A phenylalanine in a short loop between two strands is the landmark of this site on a DNA repair protein MmcB-related protein from Geminicoccaceae. Acidic side chains flank it, and nonpolar ones lie along the neighboring strands.

The target's sequence: MGVPTAARAPAIRRGITRFFSQAGAAVLSEVPLANGRRADVIALDPKGQLTLVEIKSGLADLRADHKWQDYLAFADRFFFAVDADFPLDQLPGEVGILVADRFEATVIRNAPTTTLATARRKAMTLRFARLAAQRLTCLTDPSAGLG

The starting minibinder, a helical chain of 74 residues: DEPLRRQKALLDSLTPTDIKLILLIKRLKREGAPREEIEAAENGDGAVVEKLKVVVPEYERLRAEWERRTGKKQ

Co-folded model of the target and the binder:
Amino acid sequence: MGVPTAARAPAIRRGITRFFSQAGAAVLSEVPLANGRRADVIALDPKGQLTLVEIKSGLADLRADHKWQDYLAFADRFFFAVDADFPLDQLPGEVGILVADRFEATVIRNAPTTTLATARRKAMTLRFARLAAQRLTCLTDPSAGLG
Amino acid sequence: DEPLRRQKALLDSLTPTDIKLILLIKRLKREGAPREEIEAAENGDGAVVEKLKVVVPEYERLRAEWERRTGKKQ
């Protein structure tokens, strides 16, 4: 019997966060984008390269997502992230694959690098920085925004 | 196309067990396990580590070749 779908996404997210953090990137989850979508994970490395990761907890989750291509314009690299039991051959061939558990992640297929437009890079970097600072403020002083 | 078929075959050769072992080895290294313990895990299934080294580098080469043949992608 496999792990319930609801438990898989948090475990994958933890492994992905650890993977990118250990590589020196800053990592945020649940990042709203200008197109109205919300990225599962964005990693910003020391050179300003942006990686967007979408977590798929099961095949049904993947098959229900008809709009994942919308993420490609918001990062230099795009990966799907799944657990070790996911049928890898079902993932689109033109994007990266990360496999993770709650402790680690490994690249199974590297993502192609797509150069972001300069304006989009600046907007995404600013969005990342502002969101990180806002969340840190809320974490350290939950009442700061009340008024 | 033959490069894309080879790429898919290499990826298909990885089993869930193979991937779980790779993740275990990474965890042992991250947690500072003794070198002897890490080597024992690697030697116990060294074929898995060698598959990943082949799959990852080979995959990049095949993807680059396919993109050149078909023009720009994404």
């Amino acid at each position: 019997m496999g792990v319930p779908t609801a438990a898989r996404a948090p475990a994958i997210r933890r492994g992905i966060t650890r993977f990118f953090s250990q590589a020196g990137a800053a990592v945020l989850s649940e990042v709203p984008l200008a197109n109205g979508r919300r990225a599962d994970v964005i990693a910003l490395d020391p050179k300003g390269q942006l990686t967007l990761v979408e977590i798929k907890s099961g095949l049904a989750d993947l098959r229900a997502d008809h709009k994942w291509q919308d993420y490609l314009a918001f990062a230099d690299r795009f990966f799907f992230a799944v657990d070790a039991d996911f049928p890898l051959d079902q993932l689109p061939g033109e994007v990266g694959i990360l496999v993770a558990d709650r402790f680690e992640a490994t690249v199974i297929r590297n993502a192609p690098t797509t150069t972001l437009a300069t304006a989009r890079r600046k907007a995404m970097t600013l969005r990342f920085a502002r969101l990180a600072a806002q969340r840190l403020t809320c974490l350290t002083d939950p009442s700061a925004g009340l008024g | 196309d033959e490069p894309l078929r080879r790429q898919k075959a290499l990826l298909d050769s990885l089993t869930p067990t193979d991937i779980k072992l790779i993740l275990l080895i990474k965890r042992l290294k991250r947690e500072g396990a003794p070198r002897e313990e890490i080597e024992a895990a690697e030697n116990g299934d060294g074929a898995v580590v060698e598959k990943l080294k082949v799959v990852v580098p080979e995959y990049e080469r095949l993807r680059a070749e396919w993109e050149r043949r078909t023009g720009k992608k994404q």

Every structure here is a prediction, and every gain or loss in binding is computed rather than measured.

The binder meets the site mainly through its second helix. Each design alters the baseline, the best binder so far, and its changes carry forward only if it becomes the new baseline. Residues numbered above 74 belong to the target, and the rest are the binder's unless stated otherwise.

## R27Y

Arg27, on the second helix, rests against the target's Phe103 and Glu104. What happens when R27Y offers the phenylalanine an aromatic partner?

The change is predicted to be harmful. Tyr27 keeps Phe103 but loses Glu104, and the binder shifts. A flexible, positive side chain may suit these acidic surroundings better.

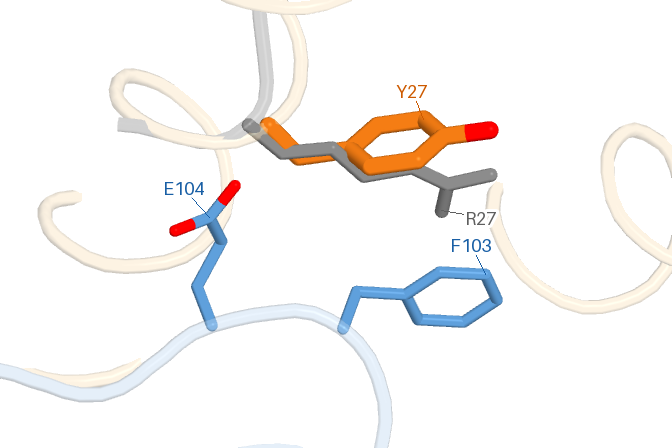
R27Y beside the target's Phe103 and Glu104, with the old side chain gray, the new one orange and target residues blue. Here and below, any dashes link polar atoms that lie close in one sampled model; the text counts only contacts that most of the models share.

## P16V/I19M/E60A

On the second helix, Pro16 touches Asp85, and Ile19 meets Ala84 and Val99. Glu60, on the fifth, has no lasting target contact. How does P16V/I19M/E60A fare?

It gives a predicted loss. Val16 and Met19 keep the old partners and Met19 also reaches Ile108, but Leu23 loses Thr106. Extra reach does not guarantee a better fit, though no single change can be blamed.

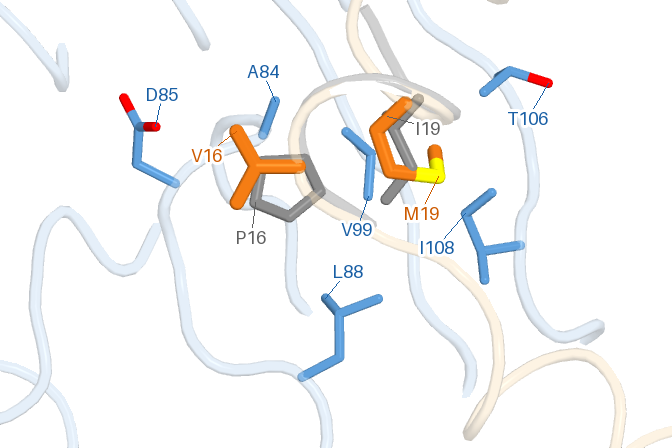
I19M and P16V near the target's Ala84, Asp85, Val99 and Ile108.

## P16I

What if P16I alone sets a larger, branched side chain where Pro16 meets Asp85?

This is predicted to be deleterious, and the binder can no longer be placed reliably. Proline often suits the beginning of a helix, so its backbone shape may matter here.

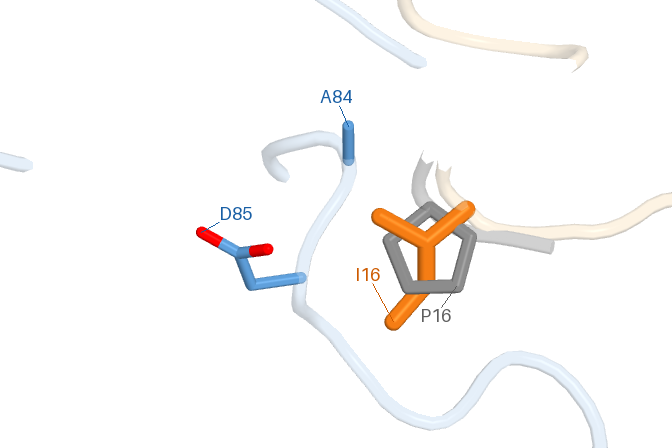
P16I next to the target's Ala84 and Asp85.

## K20Y

Lys20, a turn further along, lies against Ala84 and forms a salt bridge with Asp85. Can the ring introduced by K20Y take its place?

The result is a large predicted loss, with no trustworthy picture of the complex. Tyrosine cannot supply the positive charge that pairs with Asp85, and its rigid bulk may also fit poorly.

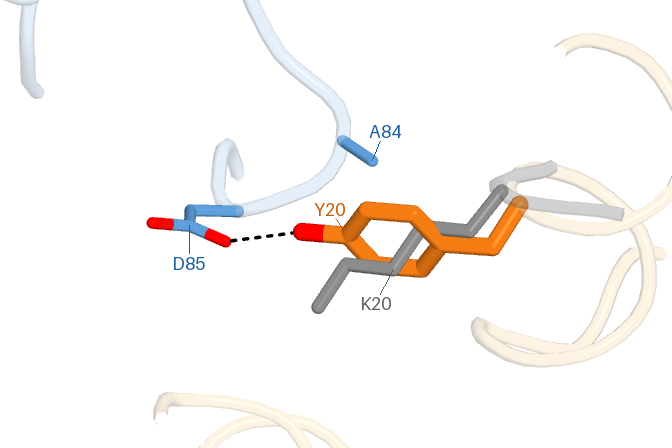
K20Y facing the target's Ala84 and Asp85.

## K29V

Lys29 sits late in the second helix and makes no consistent contact with the target. Does K29V matter?

It brings a large predicted gain and becomes the baseline. Val29 has no regular partner either, but the binder repositions. Lys26 gains a salt bridge with Glu104, Val55 meets Thr106, and Asp12 no longer sits near the like-charged Asp89. Pro16 loosens from Asp85, as does Ile22 from Thr106. The benefit seems indirect, perhaps arising from better charge pairing in the new position.

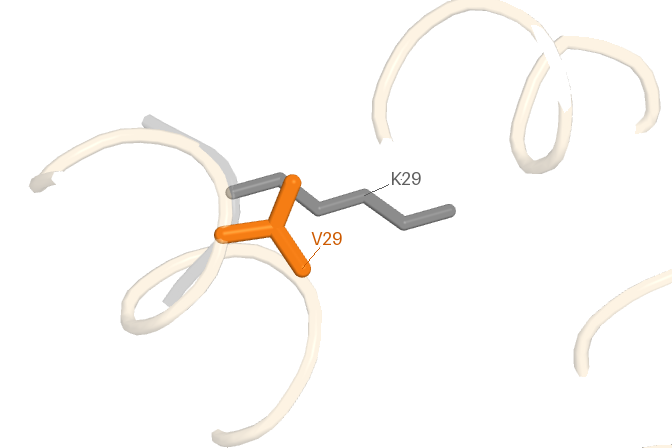
K29V, with no target residue near enough to show.

## L14F/I19F/R27N

Leu14, in the loop before the second helix, touches Ile108. Ile19 covers Ala84 and Val99, and Arg27 lies along Phe103 and Glu104. What does L14F/I19F/R27N do?

The combination is predicted to be very harmful and leaves the binding arrangement uncertain. The rings may crowd the nonpolar patch, or asparagine may be too short, but these effects cannot be separated.

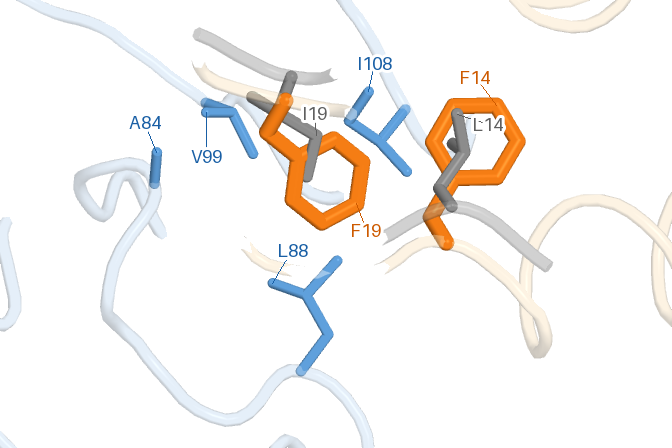
I19F and L14F by the target's Ala84, Leu88, Val99 and Ile108.

## K20R

Lys20 still touches Ala84 and pairs with Asp85. How does K20R, which keeps the charge, compare?

It is predicted to be neutral, so the baseline stands. Arg20 retains the salt bridge while giving up Ala84, which suggests that charge is this position's main contribution.

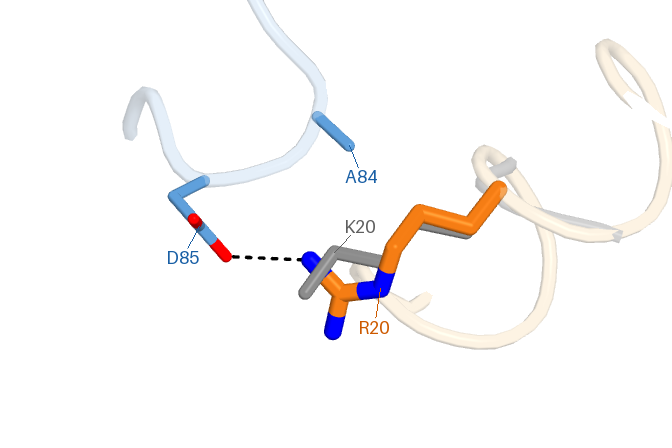
K20R opposite the target's Ala84 and Asp85.

## I19R/K26L/V55L

Ile19 contacts Ala84 and Val99. Lys26 pairs with Glu104 and hydrogen-bonds to the backbone of Ala105, while Val55, on the fourth helix, touches Thr106. Where does I19R/K26L/V55L lead?

The set is predicted to be harmless, but offers no gain and is not kept. Arg19 hydrogen-bonds to the backbone of Ala84 and Phe86 and leans on Ala84 and Leu88. Leu26 touches Glu104 and Thr106 without lysine's polar bonds, Leu55 moves to Ile108, and Leu23 loses Thr106. New bonds at one end of the helix may offset those lost at the other.

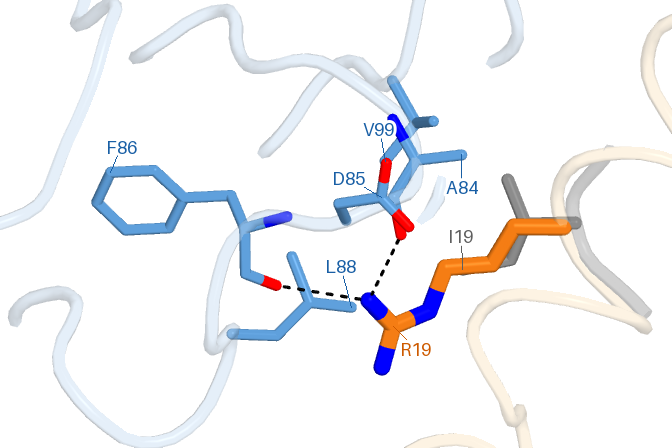
I19R among the target's Ala84, Phe86, Leu88 and Val99.

## D1S/P16R/K20R

Asp1, at the chain's tip, has no regular target partner. Pro16 grazes Ala84 and Asp85, and Lys20 engages both. What comes of adding positive charge near Asp85 with D1S/P16R/K20R?

A large predicted loss follows, even though Arg16 contacts Asp85 and hydrogen-bonds to its backbone while Arg20 keeps the salt bridge. Since K20R alone is neutral, suspicion falls on losing the proline, although D1S is not ruled out.

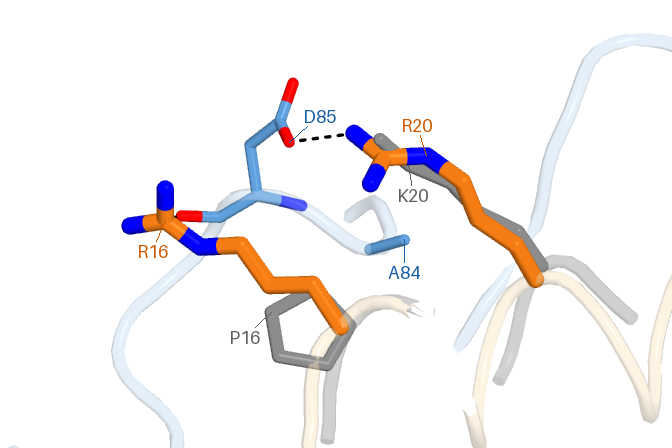
K20R and P16R around the target's Ala84 and Asp85.

## L11I/K20R/R61K

Leu11, on the first helix, and Arg61, on the fifth, lack stable target contacts, while Lys20 meets Ala84 and Asp85. Do the conservative swaps of L11I/K20R/R61K make a difference?

They are predicted to be beneficial, and all three join the baseline. Ile11 nestles against Leu88, Ile108 and Arg109, and Arg20 holds both of lysine's partners. Gln7 reaches Arg109, Val55 trades Thr106 for Ile108, and Arg27 lets go of Glu104. With Lys61 still unengaged, new packing by the first helix is the likeliest explanation, though L11I is not tested alone.

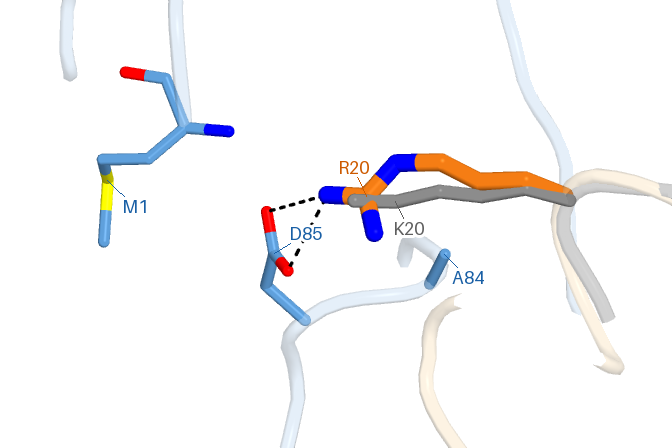
K20R with the target's Met1, Ala84 and Asp85.

## I22Q/R30P/V55P

Ile22 brushes Thr106, and Val55 touches Ile108. Arg30 pairs with Glu104 and hydrogen-bonds to the target's Gln22 and the backbone of Phe103, despite the target's Arg18 nearby. What is the effect of I22Q/R30P/V55P?

It is predicted to be strongly deleterious, and no dependable complex emerges. Proline cannot make arginine's bonds, and because it lacks a backbone amide hydrogen, it may disrupt both the second and fourth helices.

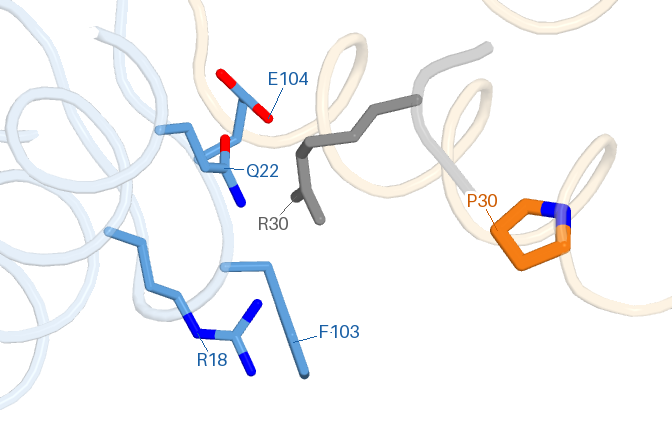
R30P, overlaid on the baseline's pose, near the target's Arg18, Gln22, Phe103 and Glu104.

## Q7R/K26R/V55I

Gln7 lies against Arg109, Lys26 bonds with Glu104 and the Ala105 backbone, and Val55 meets Ile108. How do the larger side chains of Q7R/K26R/V55I perform?

They produce a predicted loss. Arg7 hydrogen-bonds to the Ile108 backbone, Arg26 keeps lysine's bonds and adds Thr106, Ile55 stays on Ile108, and Arg27 regains Glu104. These contacts do not explain the decline.

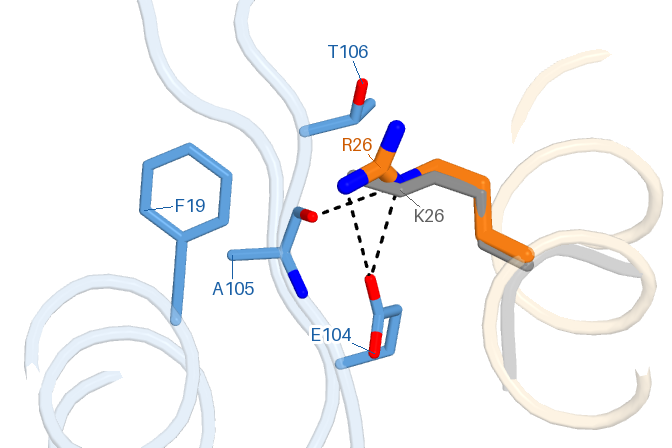
K26R beside the target's Phe19, Glu104, Ala105 and Thr106.

## L23I

Leu23, midway along the second helix, spans Val99, Ala100, Asp101, Glu104 and Ala105. Does the target distinguish leucine from its isomer in L23I?

Yes, the predicted loss is large. Ile23 reaches only Val99. Although Arg27 gains a salt bridge with Asp101, Gln7 loses Arg109 and Ile11 loses Leu88. Branching closer to the backbone probably keeps isoleucine from filling the space against the strands.

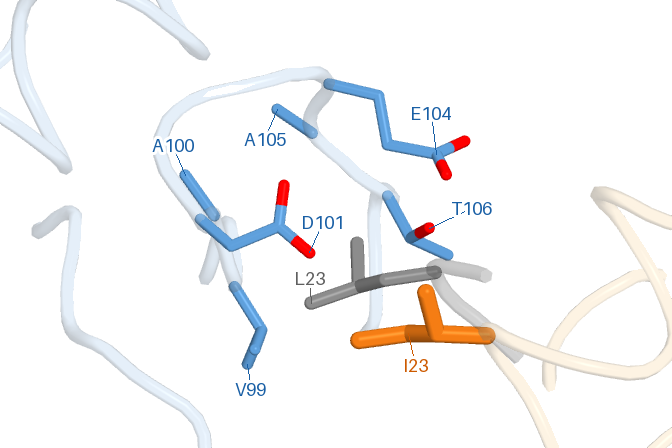
L23I against the target's Val99, Ala100, Asp101, Glu104 and Ala105.

## R63Q

Arg63, on the fifth helix, has no persistent contact with the target. What follows when R63Q removes its charge?

The change is predicted to be very harmful. Gln63 has no target partner either, yet Gln7 loses Arg109, and Ile11 loses Leu88 and Arg109. Arg63 may help position the first helix from within the binder.

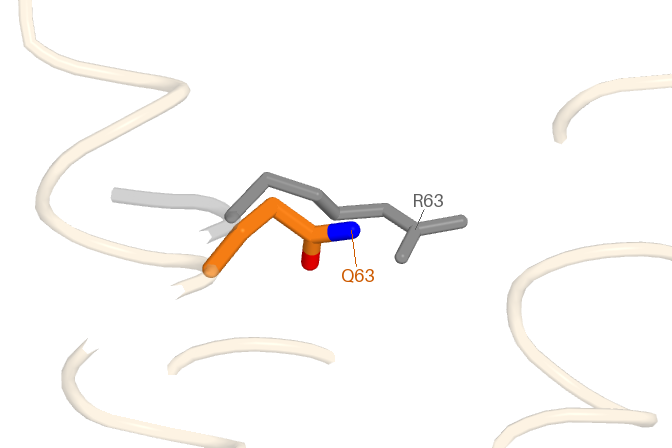
R63Q, with no target residue within drawing distance.

## G44A

Gly44 lies in the third helix without engaging the target. Alanine generally favors helices, so what does G44A bring?

It is predicted to be neutral and is not adopted. Ala44 forms no lasting contact, although Arg27 touches Glu104 again. The position seems to tolerate a methyl group without needing one.

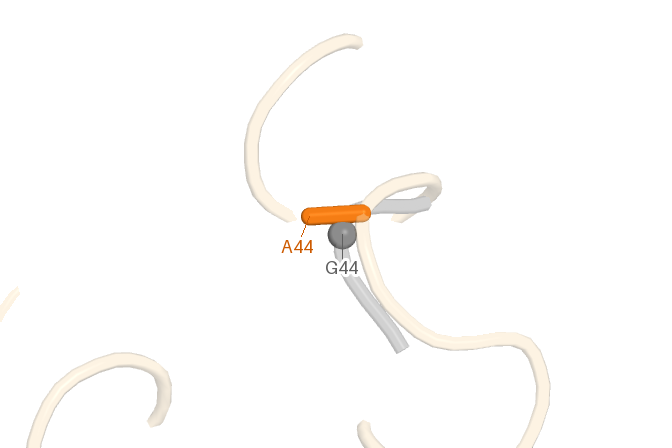
G44A, with no target residue close by.

## K51Y

Lys51, on the fourth helix, also lacks a regular target partner. How does K51Y turn out?

It gives a large predicted loss. Tyr51 gains no stable contact, and the interface offers no explanation. An effect on the binder's own fold is possible.

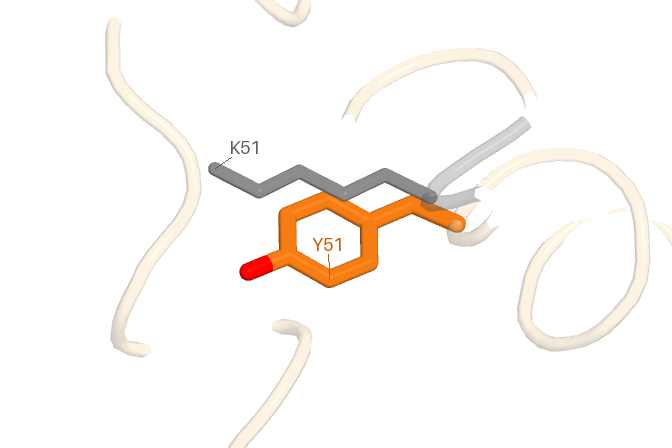
K51Y, too far from the target for any of its residues to appear.

## I11L/V29K/E31I

Ile11 touches Leu88, Ile108 and Arg109, while Val29 and Glu31, on the second helix, have no consistent partners. What happens when I11L/V29K/E31I restores two starting residues and removes a negative charge?

The design is predicted to be strongly deleterious. Leu11 misses Leu88, Gln7 loses Arg109, Leu23 loses Val99, and Lys26 loses its salt bridge, although Ile22 regains Thr106 and Arg27 regains Glu104. This fits an undoing of the earlier gains, but E31I may contribute too.

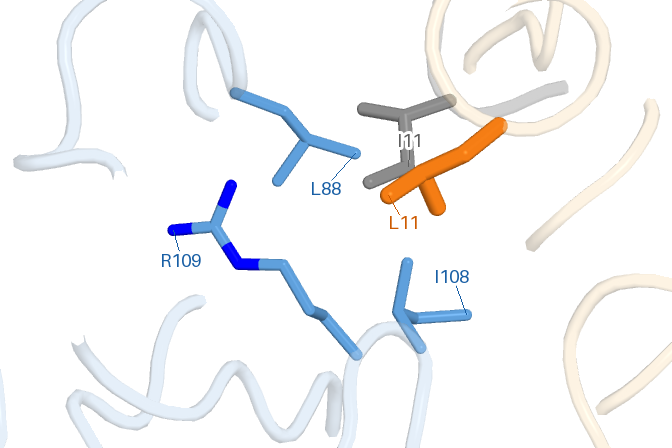
I11L near the target's Leu88, Ile108 and Arg109.

## L14S/R20Y/R27I

Leu14 rests on Ile108, Arg20 meets Ala84 and pairs with Asp85, and Arg27 touches Phe103. How does the interface respond to L14S/R20Y/R27I?

The predicted loss is large, and the binder's placement becomes unreliable. Tyrosine again removes the charge facing Asp85, echoing K20Y, while serine's smaller size and the loss of Arg27 may add to the cost.

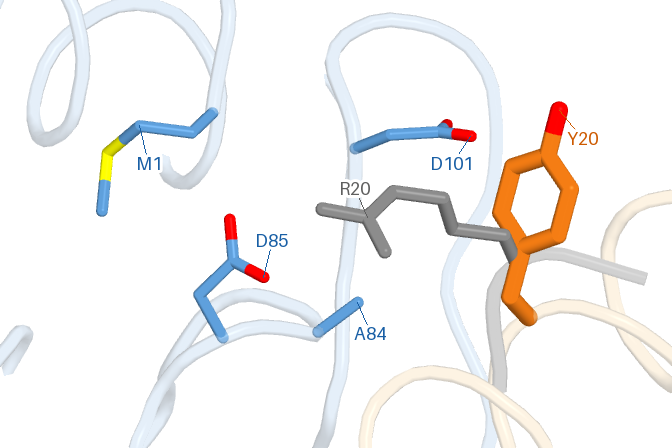
R20Y, overlaid on the baseline's pose, with the target's Met1, Ala84, Asp85 and Asp101.

## I11W

Ile11 sits among Leu88, Ile108 and Arg109. What does the broad ring of I11W do there?

It is predicted to be harmful. Trp11 keeps Ile108 and Arg109 but not Leu88, Gln7 loses Arg109, and Val55 slides from Ile108 to Thr106. Leucine also misses Leu88, so isoleucine's shape may count for more than size.

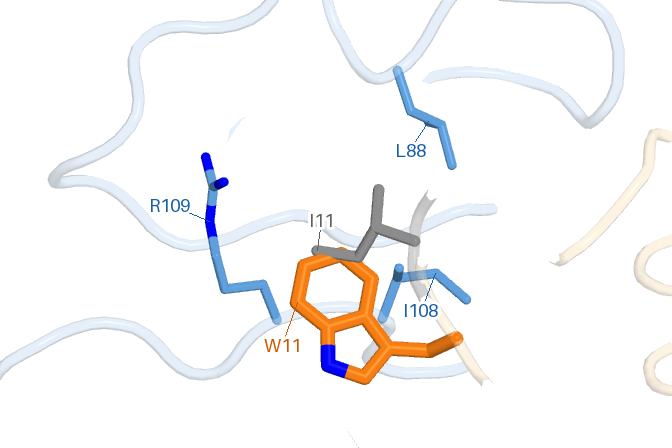
I11W alongside the target's Leu88, Ile108 and Arg109.

## What the predictions favor

The best design carries L11I/K20R/K29V/R61K, a large predicted gain over the start, and its interface is modelled with confidence.

Its sequence: DEPLRRQKALIDSLTPTDIRLILLIKRLVREGAPREEIEAAENGDGAVVEKLKVVVPEYEKLRAEWERRTGKKQ

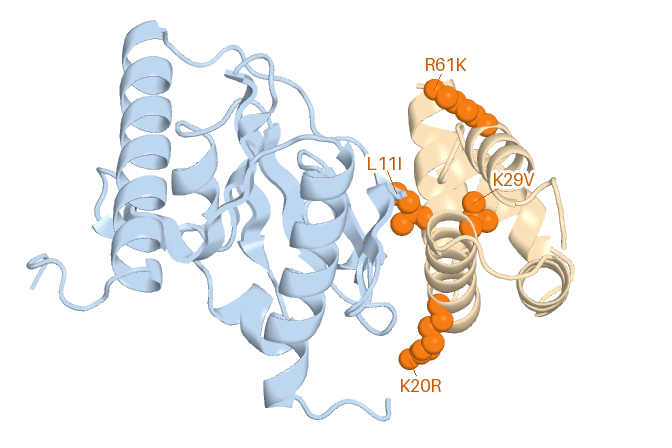
The final complex, with the target pale blue, the binder pale orange and the side chains of L11I/K20R/K29V/R61K as orange spheres.

The predictions favor a closely fitted aliphatic center: Leu23 against the strands around Val99 and Ala105, Ile11 reaching Leu88, and Ile11, Leu14 and Val55 gathered around Ile108. Ile19 covers Ala84 and Val99, although arginine is tolerated there in one combination.

Around that center, they favor long, positive side chains. Position 20 takes lysine or arginine to pair with Asp85, Lys26 and Arg30 engage Glu104 and the nearby backbone, and Arg27 lies against Phe103. Residues with little or no target contact matter too, with Val29, Lys51, Arg63 and Pro16 each preferred to the alternative tested alone.

The predictions argue against isoleucine at position 23 and aromatic rings at 11, 20 and 27. Less certainly, because those changes come in groups, they also disfavor rings at 14 and 19 and prolines at 30 and 55.